Student: What is the target, and where is its site?

Tutor: It is a bacterial YcfA family protein, or possibly one domain of it. The site is largely helical, with adjoining loops and strands, and mixes basic side chains with aromatic ones.

Student: The target sequence is: MPKPYPLRLLLRILKSKGFFFVSQTGSHAKYRKESTMTLTVIVPIHEKEITYGTFRSIVRQANLTKEDFNKK

The binder, an antibody Fv, starts as: VH: EVQLVESGGGLVQPGRSLRLSCTASGFTLSDYVMSWVRQAPGKGLEWVAEINKFEGEIHTEYAESVKGRFTISRDDSKSIVYLQMNSLRTEDTALYYCTREHIGYRSSGGGDDDDLFVWGKGTTVTVSS VL: DIQMTQSPSSVSASVGDRVTITCRASQSVYNDLNWYQQKPGKAPKLLIYAASRLQSGVPSRFSGSGSGTDFTLTISSLQPEDFASYFCQQLKDNPYTFGGGTKVEME

The two are predicted to dock like this:
């Protein structure tokens, strides 16, 4: 049974890539990275784990690669 | 050259099974998300299922309309993606496309937005009495 | 599921016309929206990704705009090869639903 992606790890990686917390509305937190292009990532924080579909969306929003989210 | 070639479609009666194959060439299957998308005659597109390998684990997802009846799988050594379709219904009648996509908008090589989505030609499944 | 409502379902237009097609999502999909072109008997072809980014090799007369729930595909000056069907797709979450399509036909 494939596992969803851990929220704690996701947030740690976003922070390491320069994303910072902006705000929270209900069960979702907004993270932002400011560079030549402002990137905004919306992360559901209600559950300990992120569905794989949501994980893929976060990779796109963050303009990162799947390898950036490899566990170490 | 990246290519996706679907096969295995045909005419079957309701309640029967078919197995579709998508033969992939020009890339390493395990590096991408592979999907099935279908299009009923004269209708729009419907995402059906996807399969991806991430950190050694296989991830699959299904449209609700096919859960429990369809199974997506793959054989990396042969570079083939399968769609096992059981308990077929008339509403499953469609042209079935195999697609390849990245998890994100970039590969680890950076800035790579070419061939973000690759589609095969499709294989036709007709379910009727 | 996130529903995608695409309008109009068809449009009659002439070469040189500006054509605008819209998609509305039932909840925010941020910028995770693609636009596809499909000609009869052919597989769909990606035009726009991330709501507004032009896929390589796509003519600059195609553009996308919007974020959140409301999205627009614009063809600034319709060419003969642009008579086709157009679909949006949200990629925010599974199932990755498509809009119902817009057929652009010669007037």
């Amino acid at each position: 049974m494939p596992k969803p992606y851990p929220l704690r790890l996701l947030l740690r990686i976003l922070k390491s890539k320069g994303f910072f917390f902006v705000s929270q509305t209900g069960s979702h937190a907004k993270y932002r990275k400011e560079s030549t292009m402002t990137l905004t990532v919306i992360v559901p924080i209600h559950e300990k784990e992120i569905t794989y579909g949501t994980f893929r969306s976060i990779v796109r929003q963050a303009n990162l690669t799947k390898e950036d989210f490899n566990k170490k | 050259e990246v290519q996706l070639v679907e096969s295995g479609g045909g005419l079957v009666q309701p309640g029967r099974s078919l197995r579709l194959s998508c033969t992939a060439s020009g890339f390493t299957l395990s590096d991408y998300v592979m999907s099935w998308v279908r299009q009923a005659p004269g209708k729009g597109l419907e995402w059906v299922a996807e399969i991806n390998k991430f950190e050694g684990e296989i991830h699959t997802e299904y449209a609700e309309s096919v859960k429990g009846r369809f199974t997506i799988s793959r054989d990396d050594s042969k570079s083939i993606v399968y769609l096992q379709m059981n308990s077929l219904r008339t509403e499953d009648t469609a042209l079935y496309y195999c697609t390849r996509e990245h998890i994100g908008y970039r590969s680890s090589g950076g800035g790579d937005d070419d061939d973000l989505f690759v589609w095969g030609k499709g294989t036709t499944v007709t379910v009727s009495s | 599921d996130i529903q995608m409502t695409q309008s109009p379902s068809s449009v009659s237009a002439s070469v040189g016309d500006r054509v605008t097609i819209t998609c509305r999502a039932s909840q925010s999909v941020y910028n995770d929206l693609n636009w596809y072109q499909q000609k009869p008997g052919k597989a769909p072809k990606l035009l726009i990704y991330a709501a507004s980014r032009l896929q390589s090799g796509v003519p600059s007369r195609f553009s996308g705009s919007g974020s959140g729930t409301d999205f627009t595909l614009t063809i600034s000056s319709l060419q003969p090869e642009d008579f086709a069907s157009y679909f949006c797709q949200q990629l925010k979450d599974n199932p990755y639903t498509f809009g119902g399509g817009t057929k652009v036909e010669m007037e």

How should I read the comparisons?

Tutor: All structures and binding effects here are computed predictions, not experimental findings. Binder residues carry HC or LC, for heavy or light chain, and numbering runs sequentially along each chain. Each candidate is compared with the baseline, the best design so far.

Student: Is HC F54→S a gain-of-affinity replacement?

Tutor: No, it reduces predicted affinity. A small hydroxyl side chain replaces an aromatic ring in CDR-H2. Neither design settles into a reliable pose, so lost hydrophobic packing is only a guess.

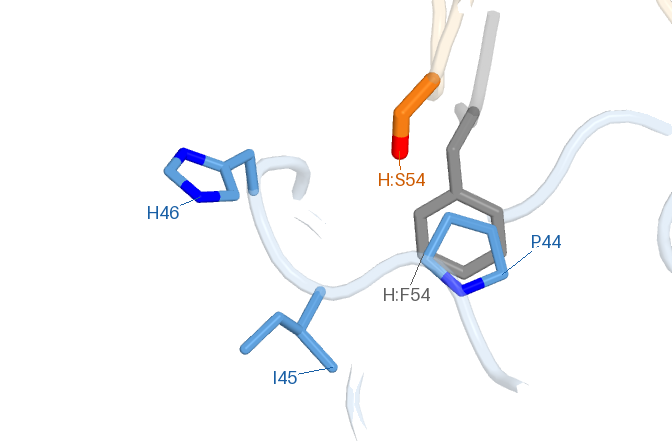
HC F54→S near target P44, I45 and H46, with the old binder overlaid on the new pose, the old side chain gray, the new orange and target residues blue. The close-ups each come from a single predicted structure, whose polar contacts are dashed; the discussion ignores those that don't recur across predictions.

Student: Does binding survive HC N52→H intact?

Tutor: No, it is predicted to weaken. This CDR-H2 amide becomes a bulkier ring with different hydrogen-bonding geometry, but both poses are too uncertain to supply an explanation.

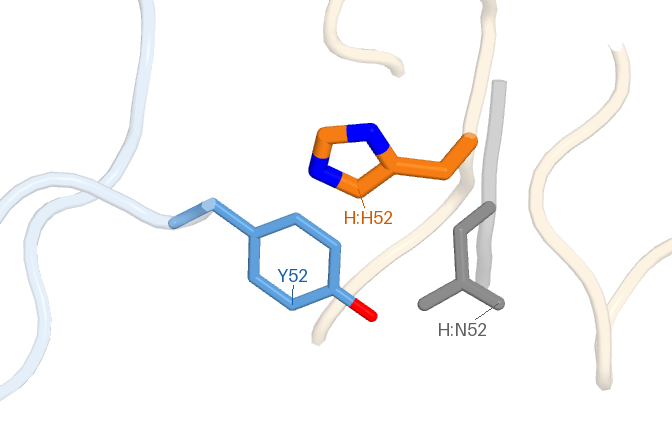
HC N52→H beside target Y52.

Student: Should HC F54→Y with HC Y105→D be avoided?

Tutor: Yes, modelled binding drops. The CDR-H2 ring gains a hydroxyl, while CDR-H3 trades a ring for an acid. With paired replacements and no dependable pose, neither can be singled out.

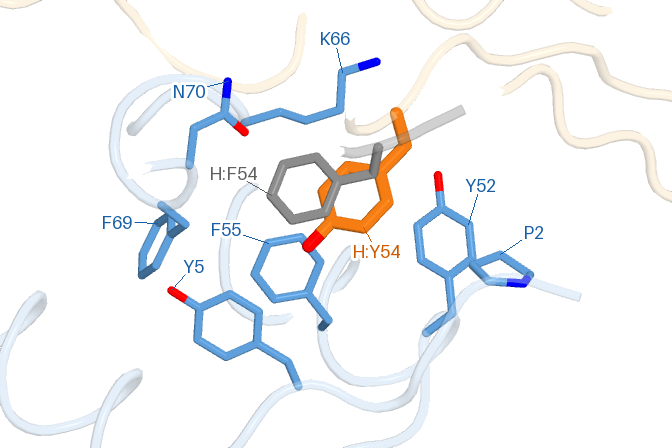
HC F54→Y among target residues including Y5, F55, K66 and F69.

Student: Would HC D31→S be a step backward?

Tutor: No, it is a predicted step forward and becomes the baseline. The complex now has a credible pose, in which this CDR-H1 serine only grazes target K66. So faint a contact does not explain the gain.

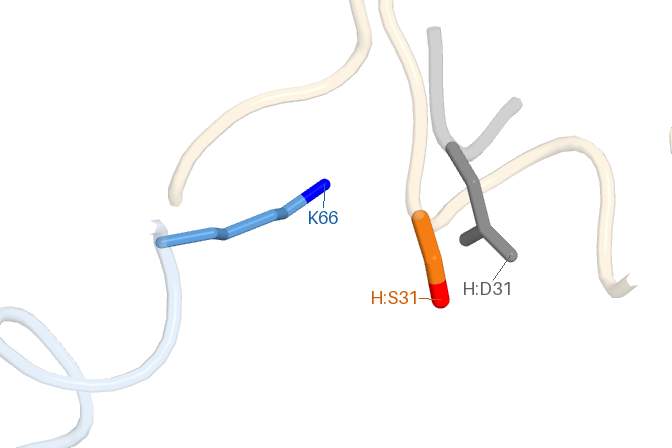
HC D31→S beside target K66.

Student: Claim: the LC N94→F candidate and the baseline bind about equally. True or false?

Tutor: False; the candidate is predicted to bind far better and is carried forward. The CDR-L3 asparagine merely brushes target G53, whereas phenylalanine rests against target Y52, G53 and R56, plausibly burying more of the helix. HC E50 gains a hydrogen bond to target Y52, and LC Y96 gains packing and a hydrogen bond with target R60, although HC E101 loses its salt bridge to target R56.

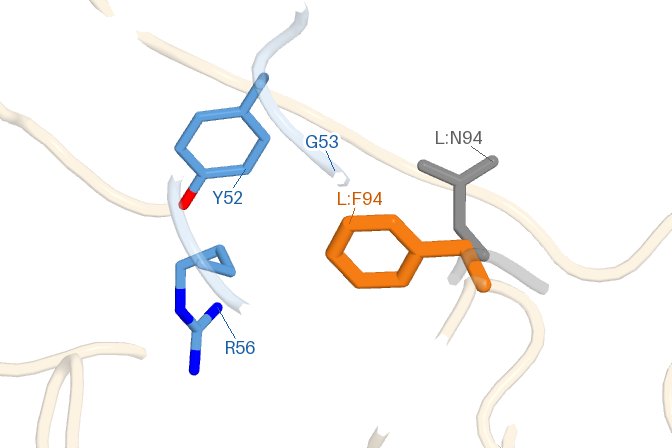
LC N94→F with target Y52, G53 and R56.

Student: Is HC I103→F a gain-of-affinity replacement?

Tutor: No, computed affinity is about unchanged, so the baseline stays. Both CDR-H3 residues lie against target F55, R56 and K66, with a backbone hydrogen bond to that arginine. The ring also reaches target V59. Elsewhere contacts come and go, perhaps cancelling out: HC N52 gains a hydrogen bond to target K66, while HC E50 loses its bond to target Y52.

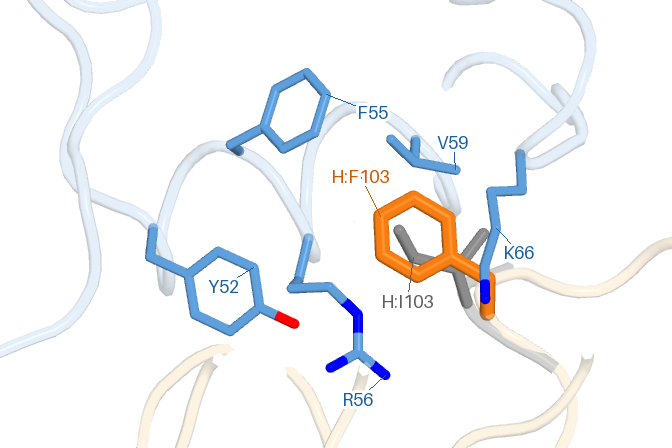
HC I103→F with target Y52, F55, R56, V59 and K66.

Student: Does binding survive HC E50→Y plus HC H59→W intact?

Tutor: No, it weakens sharply in the prediction. In the baseline's CDR-H2, HC E50 hydrogen-bonds to target Y52 and forms a salt bridge with target R56, while HC H59 leans on target P2 and Y52. The candidate cannot be placed reliably. Lost charge, added bulk or both could be responsible.

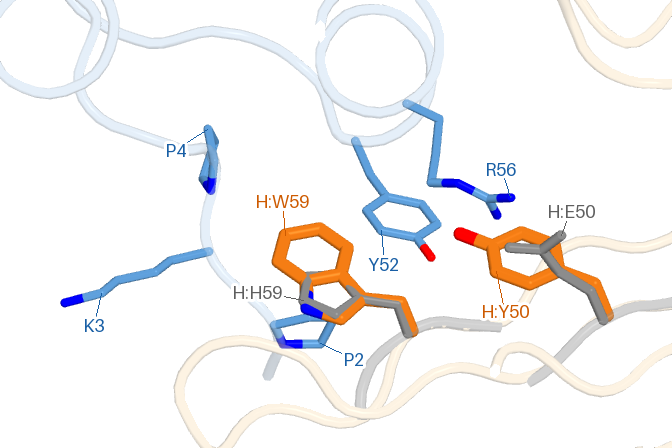
HC E50→Y and HC H59→W overlaid on the earlier pose, near target P2, K3, P4, Y52 and R56.

Student: Should HC R106→K with LC R53→K be avoided?

Tutor: Yes, predicted binding drops steeply. In CDR-H3, HC R106 contacts target N63 and T65 and hydrogen-bonds to the former's backbone; lysine keeps only target T65. In CDR-L2, either residue touches target M37. HC E101 regains its bridge to target R56, to no avail. Charge is preserved, so arginine's shape and hydrogen bonding may matter, though neither replacement is isolated.

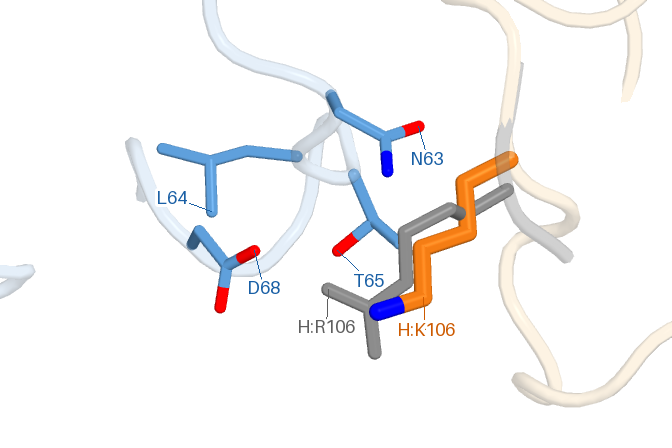
HC R106→K with target N63, L64, T65 and D68.

Student: Would LC D32→L be a step backward?

Tutor: No, modelled binding improves, making this the baseline. The CDR-L1 aspartate lies against target R60 without a salt bridge, while leucine spans target S57, R60 and Q61. HC E101 also gains salt bridges to target R56 and R60. The carbon portions of polar side chains offer nonpolar surface, which may be why leucine suits this spot.

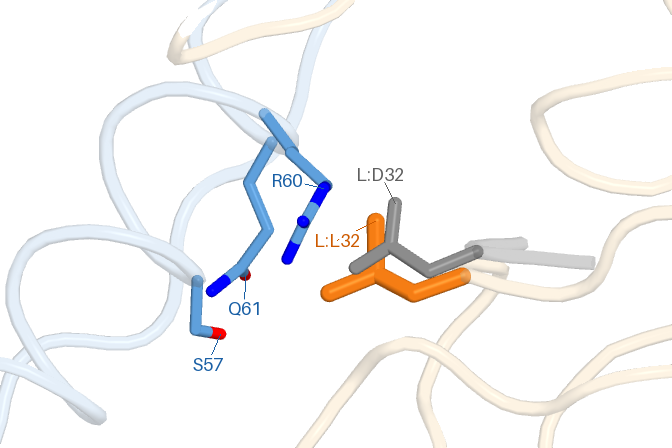
LC D32→L with target S57, R60 and Q61.

Student: Claim: LC Y30→I leaves binding about equal. True or false?

Tutor: False; the candidate is expected to bind far worse. The CDR-L1 tyrosine sits on target I42 and Q61. With isoleucine the binder shifts, putting that position by target T65 and K66. The tyrosine may help hold the orientation.

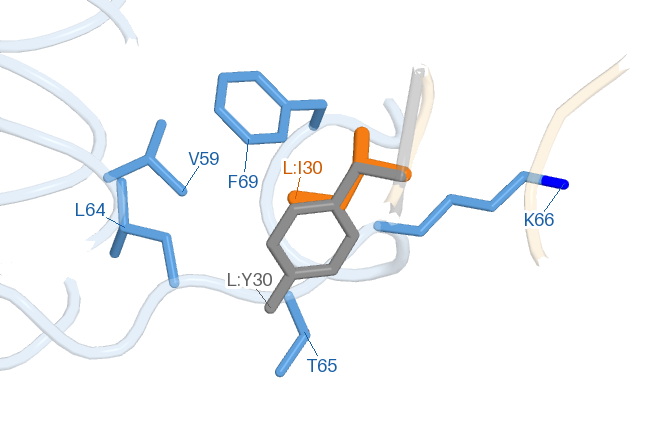
LC Y30→I near target V59, L64, T65, K66 and F69, with the old binder overlaid on the new pose.

Student: Is HC N52→W a gain-of-affinity replacement?

Tutor: No, it greatly reduces predicted affinity. Tryptophan covers target Y52, F55 and R56 but gives up asparagine's hydrogen bond to that tyrosine, and HC S30 loses its backbone hydrogen bond to target K66. Since histidine also fares worse, this position seems to need a compact polar group.

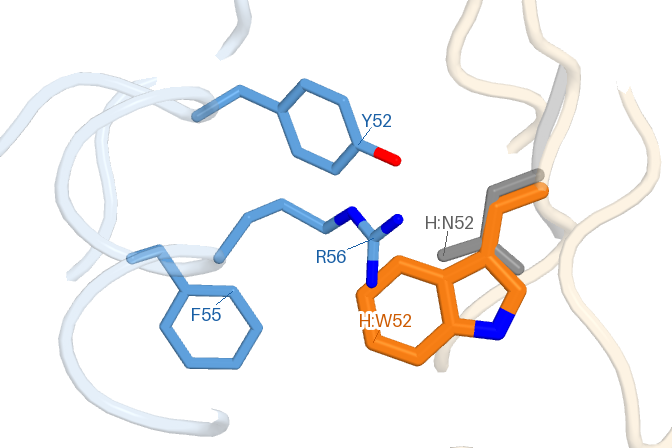
HC N52→W with target Y52, F55 and R56.

Student: Does binding survive HC E50→L intact?

Tutor: No, computed binding weakens severely. Leucine can supply neither the hydrogen bond to target Y52 nor the salt bridge to target R56, and the pose becomes uncertain. Its size is similar to glutamate's, suggesting that the carboxylate is what matters.

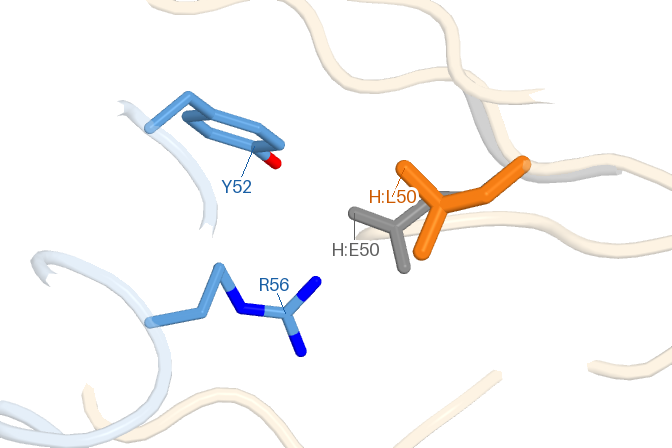
HC E50→L overlaid on the earlier pose, beside target Y52 and R56.

Student: Should HC E55→L with HC I103→F be avoided?

Tutor: Not necessarily; the pair is predicted to be neutral, and the baseline stands. In CDR-H2, glutamate skims target Y5 and F69, whereas leucine settles against target Y5. HC F103 adds target Y52 and V59 to isoleucine's contacts. The extra packing brings no evident benefit.

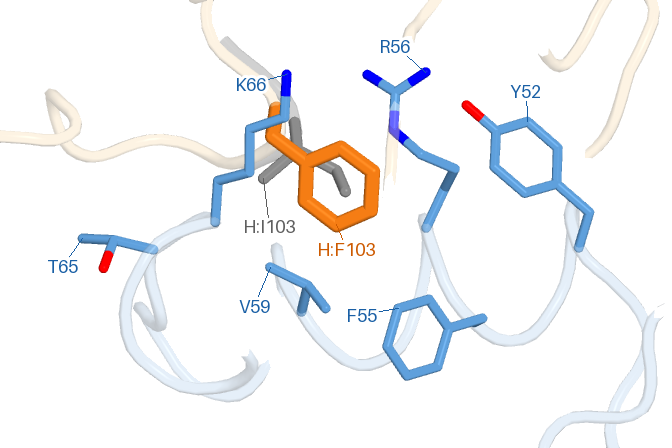
HC I103→F with target Y52, F55, R56, V59, T65 and K66.

Student: Would HC I103→F with HC S108→E be a step backward?

Tutor: No, it is a predicted step forward, and both enter the baseline. The ring again reaches target V59. Further along CDR-H3, serine hardly meets the target, while glutamate lies along target T65 and K66 and hydrogen-bonds to the latter's backbone. Among other changes, LC R53 gains a hydrogen bond to target N63, while HC E50 loses its bond to target Y52 and HC E101 its bridge to target R56. The ring's earlier neutrality hints that glutamate contributes, but the gain may need both.

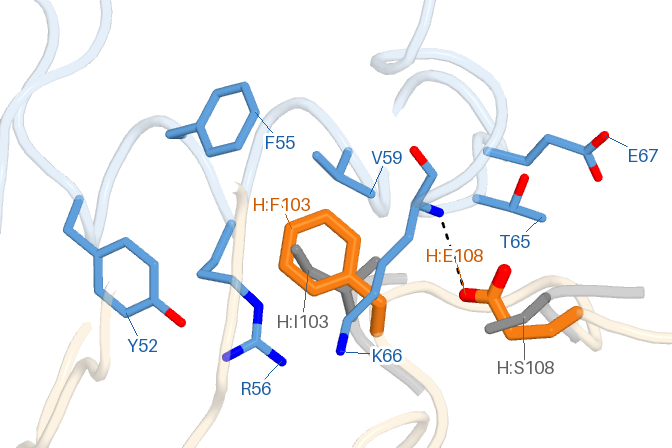
HC I103→F and HC S108→E with target residues including F55, R56, V59, T65 and K66.

Student: Claim: the HC S31→H candidate and the baseline bind about equally. True or false?

Tutor: True, about equally in the prediction, so serine stays. Both residues make only glancing contact with target K66, as expected at the interface's edge.

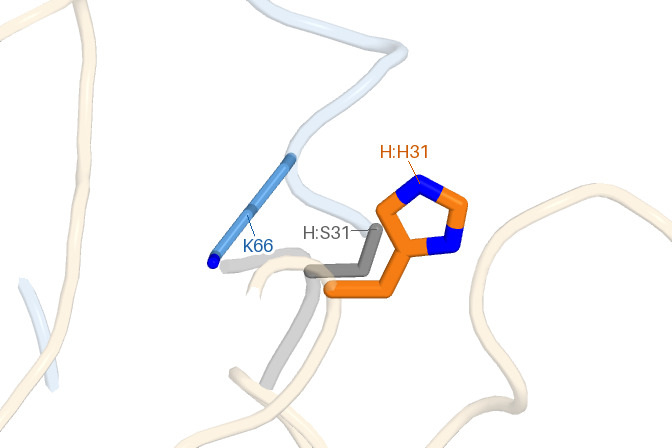
HC S31→H beside target K66.

Student: Is HC F103→E a gain-of-affinity replacement?

Tutor: No, modelled affinity falls sharply. The ring's contacts with target F55, R56, V59 and K66 give way to a hydrogen bond to target S57. The binder moves, and HC H59, HC R106 and HC E108 each lose some packing. A carboxylate probably suits this hydrophobic patch poorly, despite the positive charges nearby.

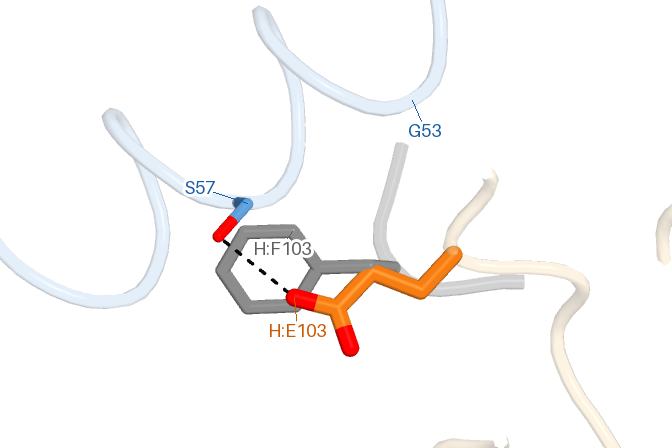
HC F103→E near target G53 and S57, with the old binder overlaid on the new pose.

Student: Does binding survive HC E57→P intact?

Tutor: No, it is predicted to weaken. The CDR-H2 glutamate rests on target K3, while proline finds no lasting contact. HC F103 loses packing with target R56 and LC R53 its bond to target N63, although HC E50 and HC E101 recover polar contacts. Proline's restricted backbone may also disturb the loop.

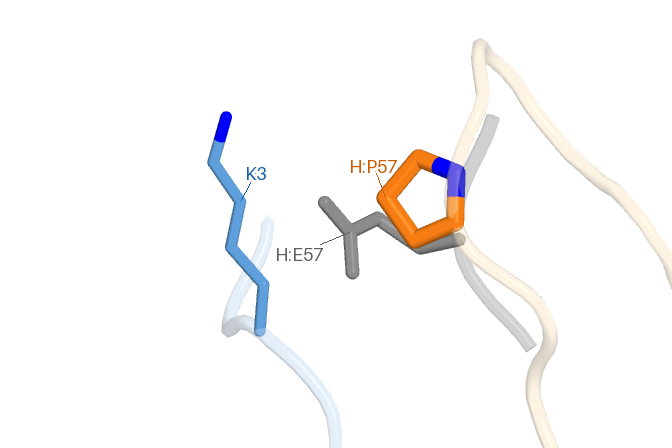
HC E57→P beside target K3.

Student: Should HC V33→I with LC Y30→I be avoided?

Tutor: Yes, predicted binding drops a long way. In CDR-H1, isoleucine presses on target R56, which valine scarcely reaches. However, LC I30 keeps target Q61 while losing target I42, and the pose shifts. LC Y30→I is damaging alone on an earlier baseline, making it the likelier cause; the effect of HC V33→I remains unknown.

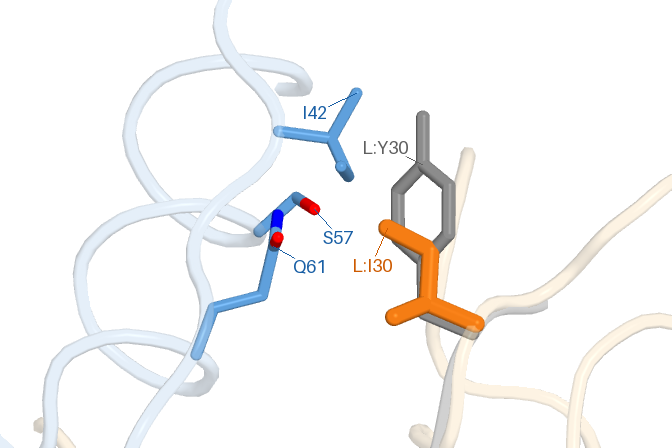
LC Y30→I with target I42, S57 and Q61.

Student: Which design ranks best overall?

Tutor: The one carrying HC D31→S, HC I103→F, HC S108→E, LC D32→L and LC N94→F. It has a confidently modelled interface and is predicted to bind far better than the start.

Its sequence is: VH: EVQLVESGGGLVQPGRSLRLSCTASGFTLSSYVMSWVRQAPGKGLEWVAEINKFEGEIHTEYAESVKGRFTISRDDSKSIVYLQMNSLRTEDTALYYCTREHFGYRSEGGGDDDDLFVWGKGTTVTVSS VL: DIQMTQSPSSVSASVGDRVTITCRASQSVYNLLNWYQQKPGKAPKLLIYAASRLQSGVPSRFSGSGSGTDFTLTISSLQPEDFASYFCQQLKDFPYTFGGGTKVEME

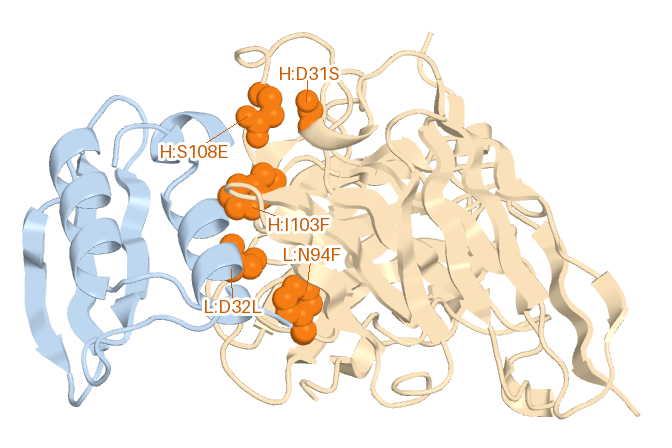
The whole final complex, with the target pale blue, the binder pale orange and side chains that differ from the start as orange spheres.

Student: What does this target want from a binder?

Tutor: The predictions favor hydrophobic cover along its helix: LC F94 on target Y52 and G53, LC L32 on target S57, R60 and Q61, and phenylalanine or isoleucine at HC 103 against target F55 and R56. They also favor aromatics on the flanks, with LC Y30 on target I42 and Q61, and HC F54 among target Y5, F55, K66 and F69.

The preferred polar groups are precisely placed. HC E50 pairs with target R56 and HC E101 with target R60, while compact HC N52 hydrogen-bonds to target Y52 and K66. HC R106 and HC E108 bond to the target's backbone at N63 and K66, though their support comes only from paired replacements.

The predictions argue against removing the acid at HC 50, enlarging HC 52, putting serine at HC 54 or proline at HC 57, placing an acid at HC 103, or swapping LC Y30 for isoleucine. On this basic surface, they favor acids where a salt bridge or hydrogen bond fits the pose, and nonpolar side chains where the target offers carbon to rest against.